The binder covers a largely hydrophobic surface of its target, a polyketide cyclase, where strands, loops and a helical stretch present leucine, isoleucine and valine side chains alongside several glutamates.

Target sequence: MESVSVTRTFDADPETVRDAMADVQPFMAAAGFDETRVDGDDLTIVNGFGLAAIELSLTIVDRDDVELAYEQDEGIFEEMWTTYEVAAEDGGTRVTATTEFQLDVAVVGAVLDATVIKRQRRRELTKQFDWLESNLT

The binder is a nanobody, whose binding loops are called CDR1, CDR2 and CDR3. Its starting sequence: QVQLQESGGGLVQAGGSLRLSCAASGNISSLALVGWYRQAPGKEREFVAAIADSGRTNYADSVKGRFTISRDNAKNTVYLQMNSLKPEDTAVYYCASLQYRYWGQGTQVTVSS

Predicted complex (target, then binder):
Amino acid sequence: MESVSVTRTFDADPETVRDAMADVQPFMAAAGFDETRVDGDDLTIVNGFGLAAIELSLTIVDRDDVELAYEQDEGIFEEMWTTYEVAAEDGGTRVTATTEFQLDVAVVGAVLDATVIKRQRRRELTKQFDWLESNLT
Amino acid sequence: QVQLQESGGGLVQAGGSLRLSCAASGNISSLALVGWYRQAPGKEREFVAAIADSGRTNYADSVKGRFTISRDNAKNTVYLQMNSLKPEDTAVYYCASLQYRYWGQGTQVTVSS
């Protein structure tokens, strides 16, 4: 199981941060995917992985103590989930975004590199946080 | 949903050629990334070649220059042309849709010395 985590403190109260994140379509699109579609709890992204742009079918799920969570239904990972935890912190709000994923290395190891995926995922999460900062005012 | 069916396996002399086919049913977008894999008796399944919808390809070092992967979107088919076959190429060959991690049933290739 591979893991990527990004944390940032925002100069806004937690409720303001949660409200901005509740606009799921633009928040998800801010990651810079080739395509992003939201239909209720169904979330579809098209994302580049080396050779090709690959479609992932995701579901937004309820998880205790997190503001937003989604997991892969169908896609190239054996498992993948992401959570965004929002917590009050002196002078603002701390948001921690965590993605965990598992590759079937025997199947995809020749065309996908976990280190490259982690680097790309970190950039995607950072872009979402940049968008969030821009939309708190 | 995509279903994959391999064909074209068989018995061939060393130095010979075979062409494997992987026919897909369903939406053509499910073929964004298709791979060929093989498994010899008592060995782990190993990667052979992959092709993306862009036409970009990737090959295992052991088959570069001998095998060619290609696609025909009008027929919803991916091919593996295998030339200069060696006894160590003997295996069950599988095609897979990597986008959804679906596998075919496999086709036997046997290369006699």

Residues are numbered sequentially along each chain, not by an antibody scheme. All structures and changes in binding here are computed rather than measured. The starting design is the current lead until a candidate improves on it.

## Candidate 1

Q: Binder Ala32 in CDR1 grazes target Ala52, Ala53 and Ile54, while Leu98 in CDR3 brushes target Ile76, Val107, Val108 and Val111. Does the binder attach better after Ala32Val and Leu98Asn?

A: No, it is predicted to attach far less well, and cannot be placed reliably. Polar asparagine may suit that hydrophobic patch poorly, though either substitution could be responsible.

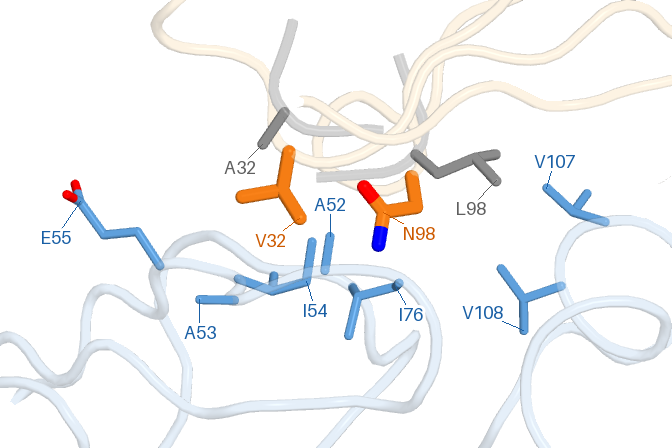
Ala32Val and Leu98Asn laid onto the earlier pose, with old side chains gray, new ones orange, and target residues including Ile54, Ile76 and Val107 blue. Each close-up shows one of several predicted models, with close polar atoms joined by dashes; the text counts only contacts that most of the models share.

## Candidate 2

Q: Binder Gln99 in CDR3 rests against target Ile54 and Glu55 and shares a backbone hydrogen bond with target Ile76. What's the verdict on Gln99Pro?

A: Unfavourable, with much weaker predicted binding and no dependable pose. Proline lacks an amide hydrogen and restricts the backbone, so it probably disrupts the pairing with Ile76.

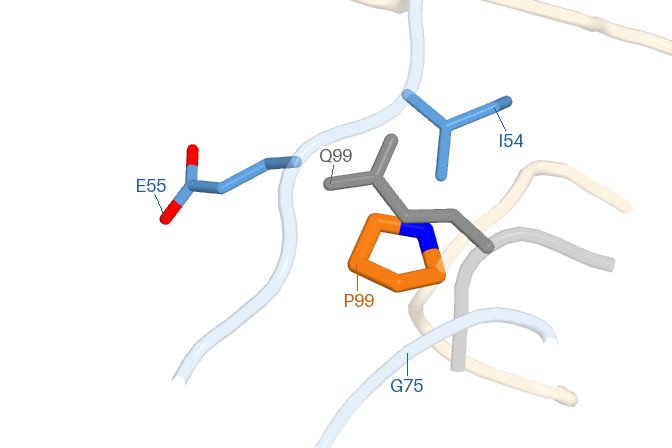
Gln99Pro beside target Ile54, Glu55 and Gly75.

## Candidate 3

Q: Binder Ala50 in CDR2 skims target Leu51 and Val111, and binder Leu98 brushes the valine patch. In CDR3, Tyr100 meets target Glu74, while Arg101 lies along target Ile76, Phe77 and Glu78, hydrogen bonding to the Phe77 backbone. Which binds more strongly, the current lead or a variant with Ala50Trp, Leu98Asp, Tyr100Trp and Arg101Leu?

A: The current lead, by a wide predicted margin. The variant's position is uncertain. Added bulk, a charge among hydrophobic groups and the loss of arginine's hydrogen bond could all contribute.

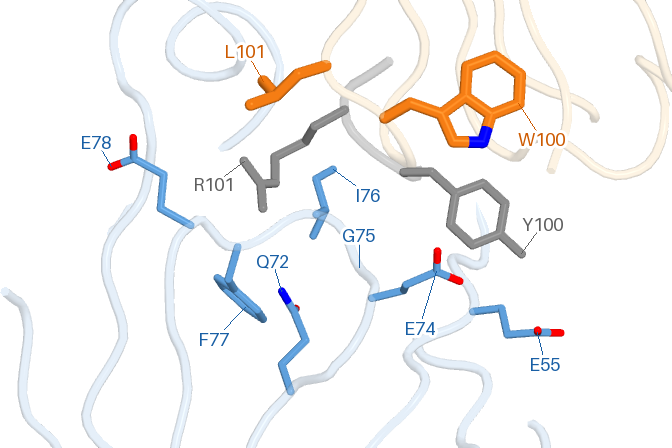
Arg101Leu and Tyr100Trp laid onto the earlier pose, near target Glu74, Phe77 and Glu78.

## Candidate 4

Q: Binder Arg101 reaches the backbone of target Phe77. If we introduce Arg101Gln alone, should we expect improvement?

A: No, expect a decline. No trustworthy pose emerges, but glutamine is shorter and neutral, and may replace neither arginine's reach nor its charge near target Glu78.

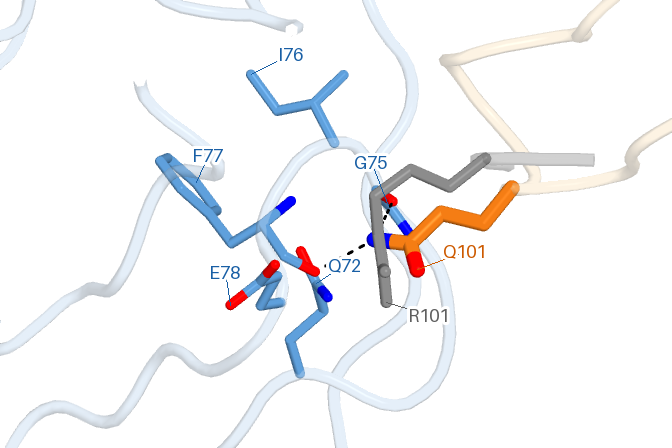
Arg101Gln with target Ile76, Phe77 and Glu78.

## Candidate 5

Q: Binder Arg101 also presses against target Ile76, Phe77 and Glu78. Does Arg101Trp help the binder attach?

A: No, modelled attachment is far weaker, and the new contacts are unresolved. A broad, rigid ring is probably a poor stand-in for a flexible chain tipped with hydrogen bond donors.

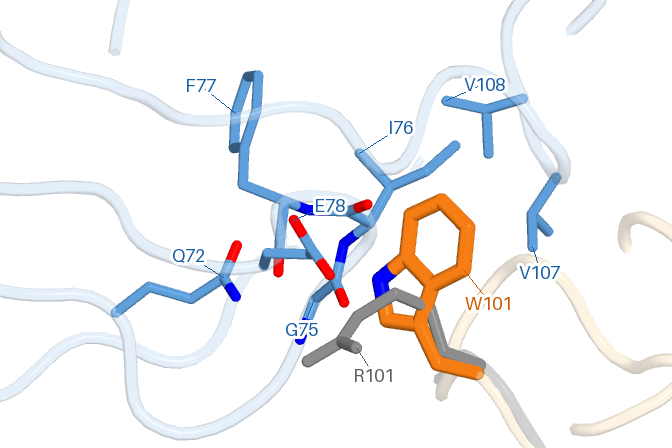
Arg101Trp laid onto the earlier pose, near target Phe77, Glu78 and Val107.

## Candidate 6

Q: Binder Tyr100 leans on target Glu74, and binder Arg101 bonds to target Phe77. What's the verdict on Tyr100His with Arg101Gly?

A: Unfavourable: predicted binding weakens, and the pose is in doubt. Glycine removes the arginine side chain entirely, a plausible cause, although the smaller ring at binder position 100 may matter too.

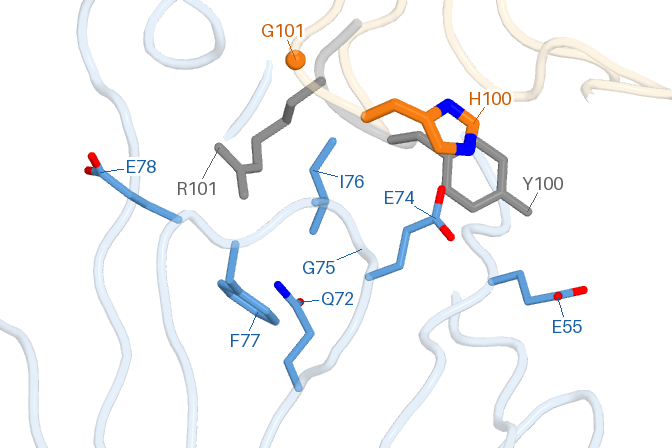
Arg101Gly and Tyr100His beside target Glu74, Ile76 and Phe77.

## Candidate 7

Q: Binder Asn58 in CDR2 and Arg101 hydrogen bond to the backbones of target Ala110 and Phe77, respectively. How does Asn58Asp with Arg101Gly rank against the current lead?

A: The current lead is predicted to bind far more strongly. The variant has no reliable placement. Neither replacement offers a side-chain hydrogen bond donor, so separate anchors may be lost together.

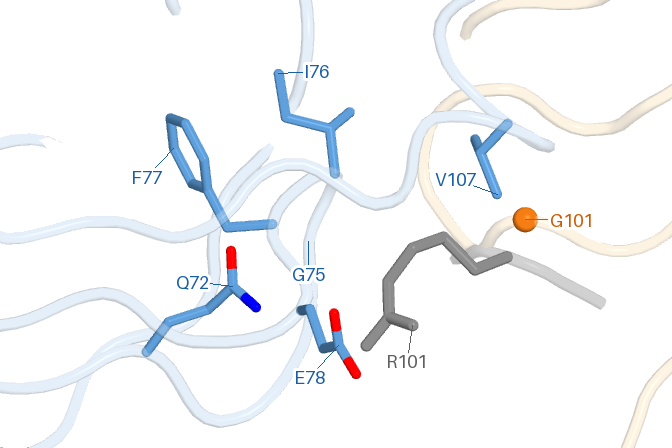
Arg101Gly with target Ile76, Phe77 and Glu78.

## Candidate 8

Q: Binder Arg56 in CDR2 lies against target Leu51, a loop residue. Should we expect Arg56Tyr to improve the binder?

A: Yes, improvement is expected. Tyrosine keeps the Leu51 contact, while binder Asp53 now meets target Ala52 and binder Ser54 hydrogen bonds to the Leu51 backbone. The ring may fit leucine well here and help CDR2 settle. This candidate becomes the current lead.

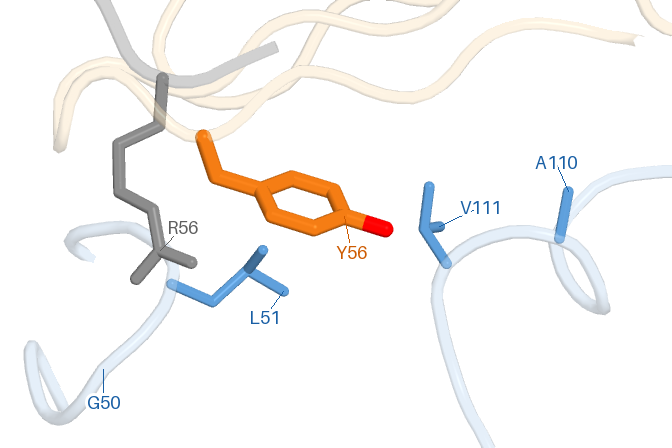
Arg56Tyr beside target Leu51, Ala110 and Val111.

## Candidate 9

Q: Binder Ser54 and Tyr56 engage target Leu51, binder Arg101 holds target Phe77, and binder Tyr102 hydrogen bonds to target Glu74. Is attachment better after Ser54Val, Tyr56Gly, Arg101Pro and Tyr102Gly?

A: No, it is predicted to be far poorer, with no clear pose. Stripping hydrogen bonding groups and packing surface from both CDR2 and CDR3 is the likely reason.

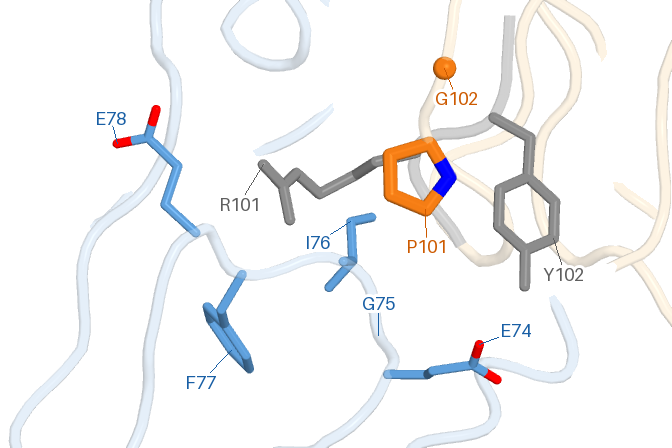
Arg101Pro and Tyr102Gly laid onto the earlier pose, along target Glu74 through Glu78.

## Candidate 10

Q: Binder Asp53 touches target Ala52 and hydrogen bonds to the backbone of target Ala53, as binder Asn58 does to target Ala110. What's the verdict on Asp53Ser with Asn58His?

A: Unfavourable, with weaker computed binding. Ser53 only grazes target Ala52 and Ala53, and His58 touches Ala110 without the hydrogen bond. Binder Tyr100 also loses a hydrogen bond to target Glu55. These polar losses probably add up.

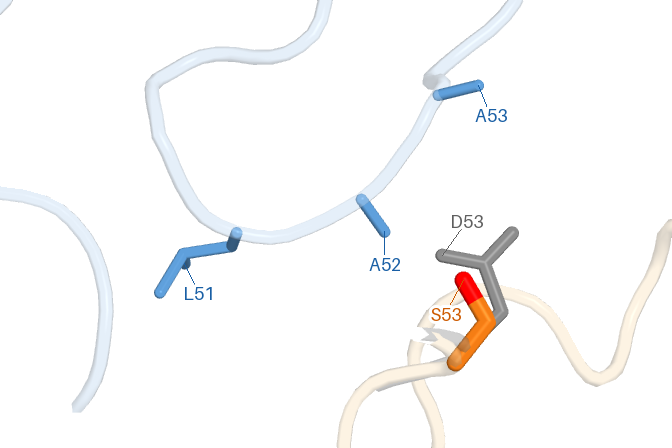
Asp53Ser beside target Leu51, Ala52 and Ala53.

## Candidate 11

Q: Binder Leu98 sits loosely by target Ile76 and the valines, while binder Arg101 spans target Ile76 to Glu78. Which binds more strongly, Leu98Phe with Arg101His or the current lead?

A: The current lead is predicted to be much stronger. The variant's contacts are uncertain, but phenylalanine may crowd the patch and histidine may fall short of the target backbone.

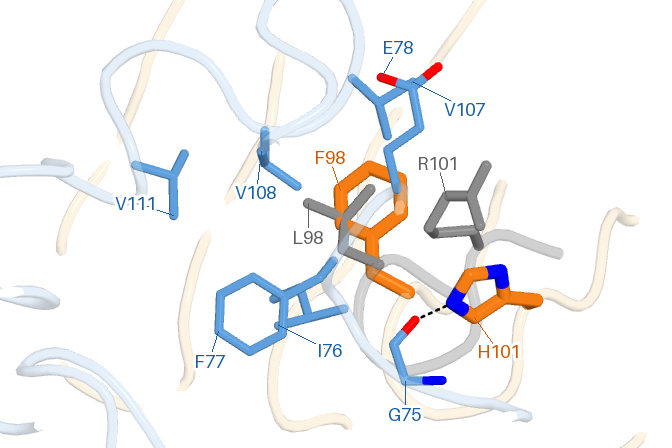
Arg101His and Leu98Phe among target Ile76, Phe77, Val107 and Val108.

## Candidate 12

Q: Binder Leu33 in CDR1 lightly touches target residues including Leu51 and Ile54. Binder Ser54, Tyr100 and Arg101 hydrogen bond to target Leu51, Glu55 and Phe77, respectively. Should we expect a gain from Leu33Val, Ser54Gly, Tyr100Phe and Arg101Lys?

A: No, expect a steep decline, with the pose unresolved. Though mostly conservative, these substitutions remove hydroxyls and arginine's branched guanidinium tip, probably costing hydrogen bonds.

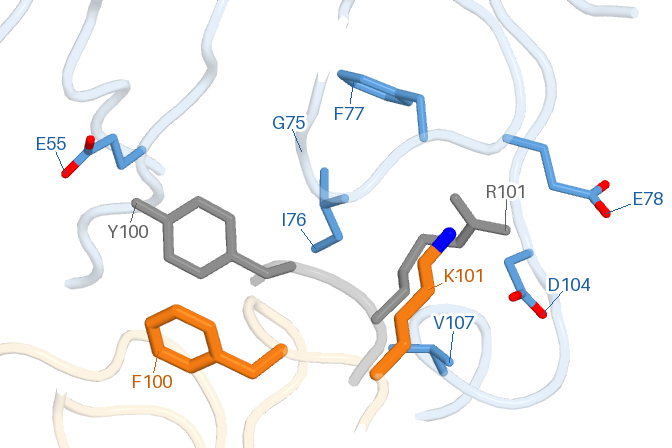
Arg101Lys and Tyr100Phe near target Glu55, Phe77 and Glu78.

## Candidate 13

Q: Binder Ser29 in CDR1 has no lasting target contact. In CDR3, Leu98 brushes the hydrophobic patch, Gln99 meets target Ile54, Glu55 and Ile76, and Tyr100 touches target Glu55 and Glu74. Does the binder attach better after Ser29Glu, Leu98Ile, Gln99Ala and Tyr100Arg?

A: Yes, it is predicted to attach better. Ile98 nestles against target Ile76, Val107, Val108 and Val111. Ala99 keeps the Ile54 contact and the backbone bond to Ile76, and Arg100 forms salt bridges with Glu55 and Glu74.

Closer packing and complementary charge plausibly outweigh any repulsion between binder Glu29 and nearby target Glu55, but no substitution can take the credit alone. All four enter the current lead.

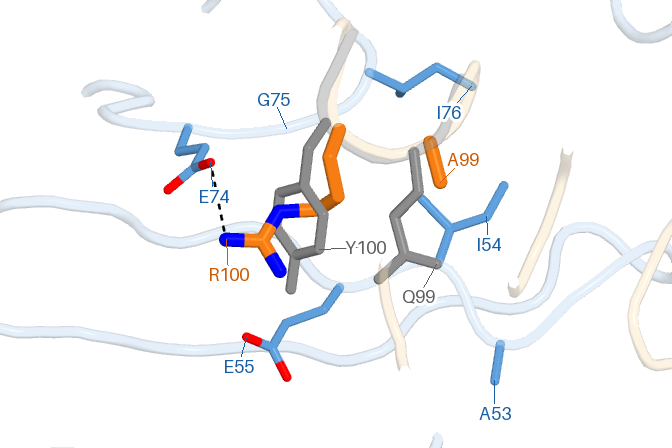
Gln99Ala and Tyr100Arg with target Ile54, Glu55, Glu74 and Ile76.

## Candidate 14

Q: Binder Leu33 now rests on target Leu51, and binder Arg101 runs along target Gly75 to Glu78. What's the verdict on Leu33Thr with Arg101Ile?

A: Unfavourable: modelled binding is far weaker, and no reliable pose is found. Both replacements are shorter and branch near the backbone, so they may fail to reach those surfaces.

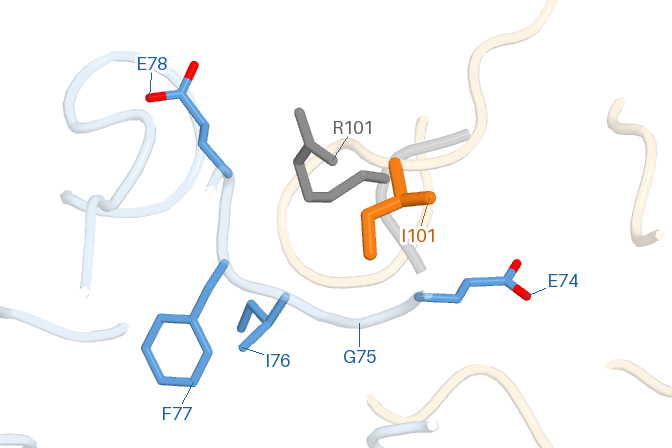
Arg101Ile laid onto the earlier pose, beside target Glu74 through Glu78.

## Candidate 15

Q: Binder Asn58 hydrogen bonds to the backbone of target Ala110. How does Asn58Arg rank against the current lead?

A: The current lead binds more strongly in the prediction. Arginine keeps the hydrogen bond and adds packing against Ala110, so the contacts do not explain the decline.

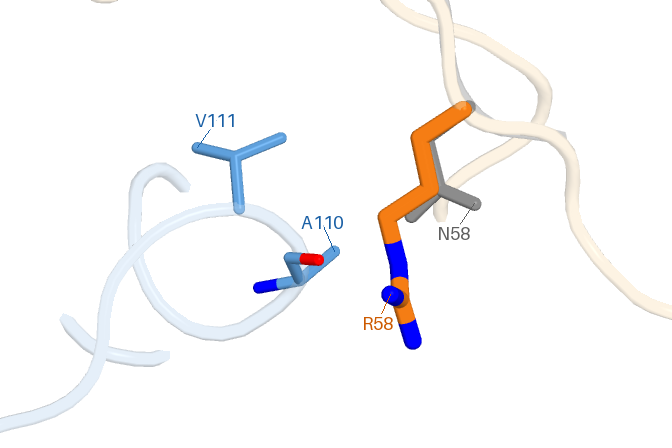
Asn58Arg beside target Ala110 and Val111.

## Candidate 16

Q: Binder Tyr56 lies against target Leu51 and Val111, and binder Asn58 bonds to target Ala110. If we introduce Tyr56Arg and Asn58Arg together, should we expect improvement?

A: Yes, improvement is expected, and both enter the current lead. Arg56 touches Leu51, while Arg58 bonds to the Ala110 backbone and takes over the Val111 contact. Binder Leu33 and Ala52 gain contact with target Ala52, and binder Glu29 with target Glu55. Binder Asp53 and Ser54 lose their hydrogen bonds to the target backbone, and Asp53 its packing.

Since Asn58Arg fares worse beside Tyr56, the positions appear coupled, perhaps because tyrosine keeps Arg58 away from Val111.

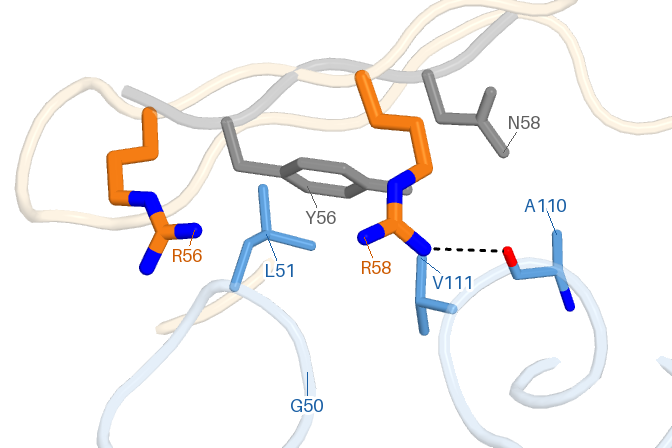
Tyr56Arg and Asn58Arg with target Leu51, Ala110 and Val111.

## Candidate 17

Q: Binder Arg56 and, faintly, Thr57 touch target Leu51. Binder Ala99 meets target Ile54, and binder Arg101 hydrogen bonds to the backbones of target Gly75, Ile76 and Phe77. Is attachment better after Arg56Lys, Thr57Ser, Ala99His and Arg101Lys?

A: No, predicted attachment is far weaker. Lys56 still meets Leu51, Ser57 has no stable contact, and His99 touches Ile54, Gly75 and Ile76. Lys101 forms a salt bridge with target Glu74 in place of the backbone bonds. Binder Glu29 parts from target Glu55, and binder Leu33 from target Ala52. The salt bridge probably cannot replace arginine's network, though the other substitutions may contribute.

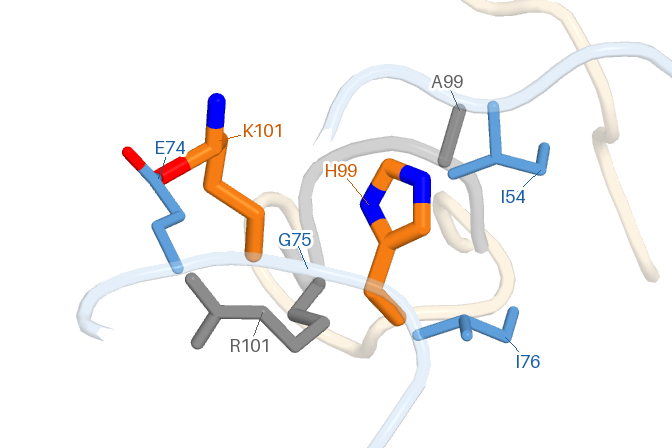
Arg101Lys and Ala99His near target Ile54, Glu74 and Ile76, with the old binder laid onto the new pose.

## Candidate 18

Q: Binder Ile98 fits against target Val107 and Val108 in the helix. What's the verdict on Ile98Trp?

A: Unfavourable, with much weaker computed binding and no dependable pose. Tryptophan is hydrophobic too, but probably too large for this space.

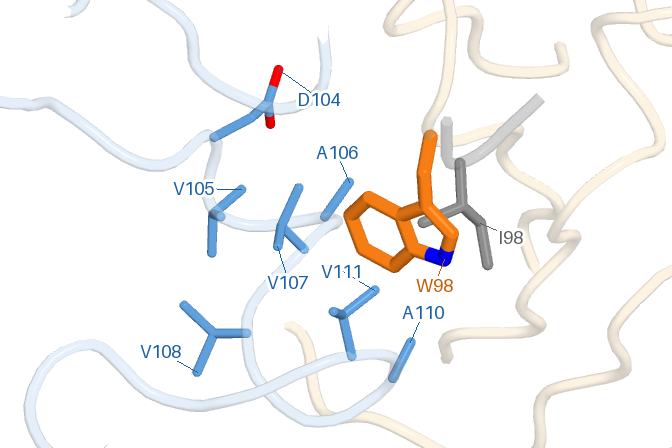
Ile98Trp beside target Val107, Val108 and Val111.

## What the predictions favour

The best design overall is candidate 16, predicted to bind far better than the start. It carries Ser29Glu, Asn58Arg, Leu98Ile, Gln99Ala and Tyr100Arg, with position 56 back to arginine.

Final sequence: QVQLQESGGGLVQAGGSLRLSCAASGNIESLALVGWYRQAPGKEREFVAAIADSGRTRYADSVKGRFTISRDNAKNTVYLQMNSLKPEDTAVYYCASIARRYWGQGTQVTVSS

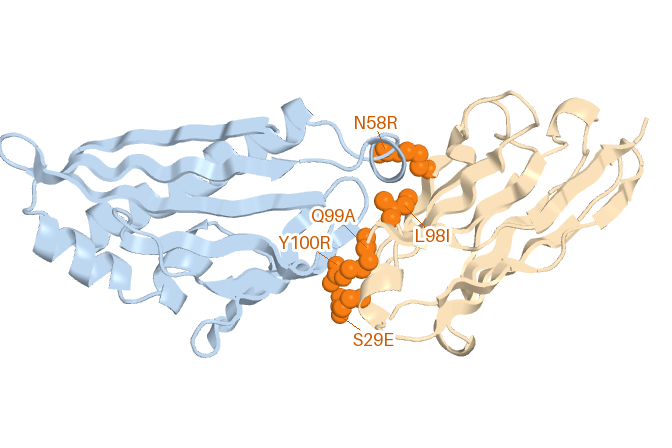
The whole final complex, with the target pale blue, the binder pale orange, and side chains that differ from the start as orange spheres.

The predictions most consistently favour keeping binder Arg101, which hydrogen bonds to the target backbone from Gly75 to Phe77 and also reaches target Glu78, Val107 and Val108. Every candidate replacing it fares worse, although only glutamine and tryptophan are tried alone.

Elsewhere in CDR3, they favour a combination: medium-sized aliphatic Ile98 against the target valines, small Ala99 on target Ile54, and positive Arg100 by target Glu55 and Glu74. Binder Glu29 arrives with that group and has no demonstrated benefit of its own.

In CDR2, they favour Arg56 and Arg58 as a pair, with long side chains covering target Leu51 and Val111 and a donor for the target Ala110 backbone. Binder Leu33 and Ala52 add hydrophobic contact around Leu51. In the binder's framework, never varied here, aromatic Tyr37 and Trp103 meet target Val107, and Phe47 meets target Ala110.

The predictions argue against proline at binder position 99 and tryptophan at 98. Less certainly, since the evidence comes from combined substitutions, they disfavour polar residues at 98 and removing several hydrogen bonding groups at once.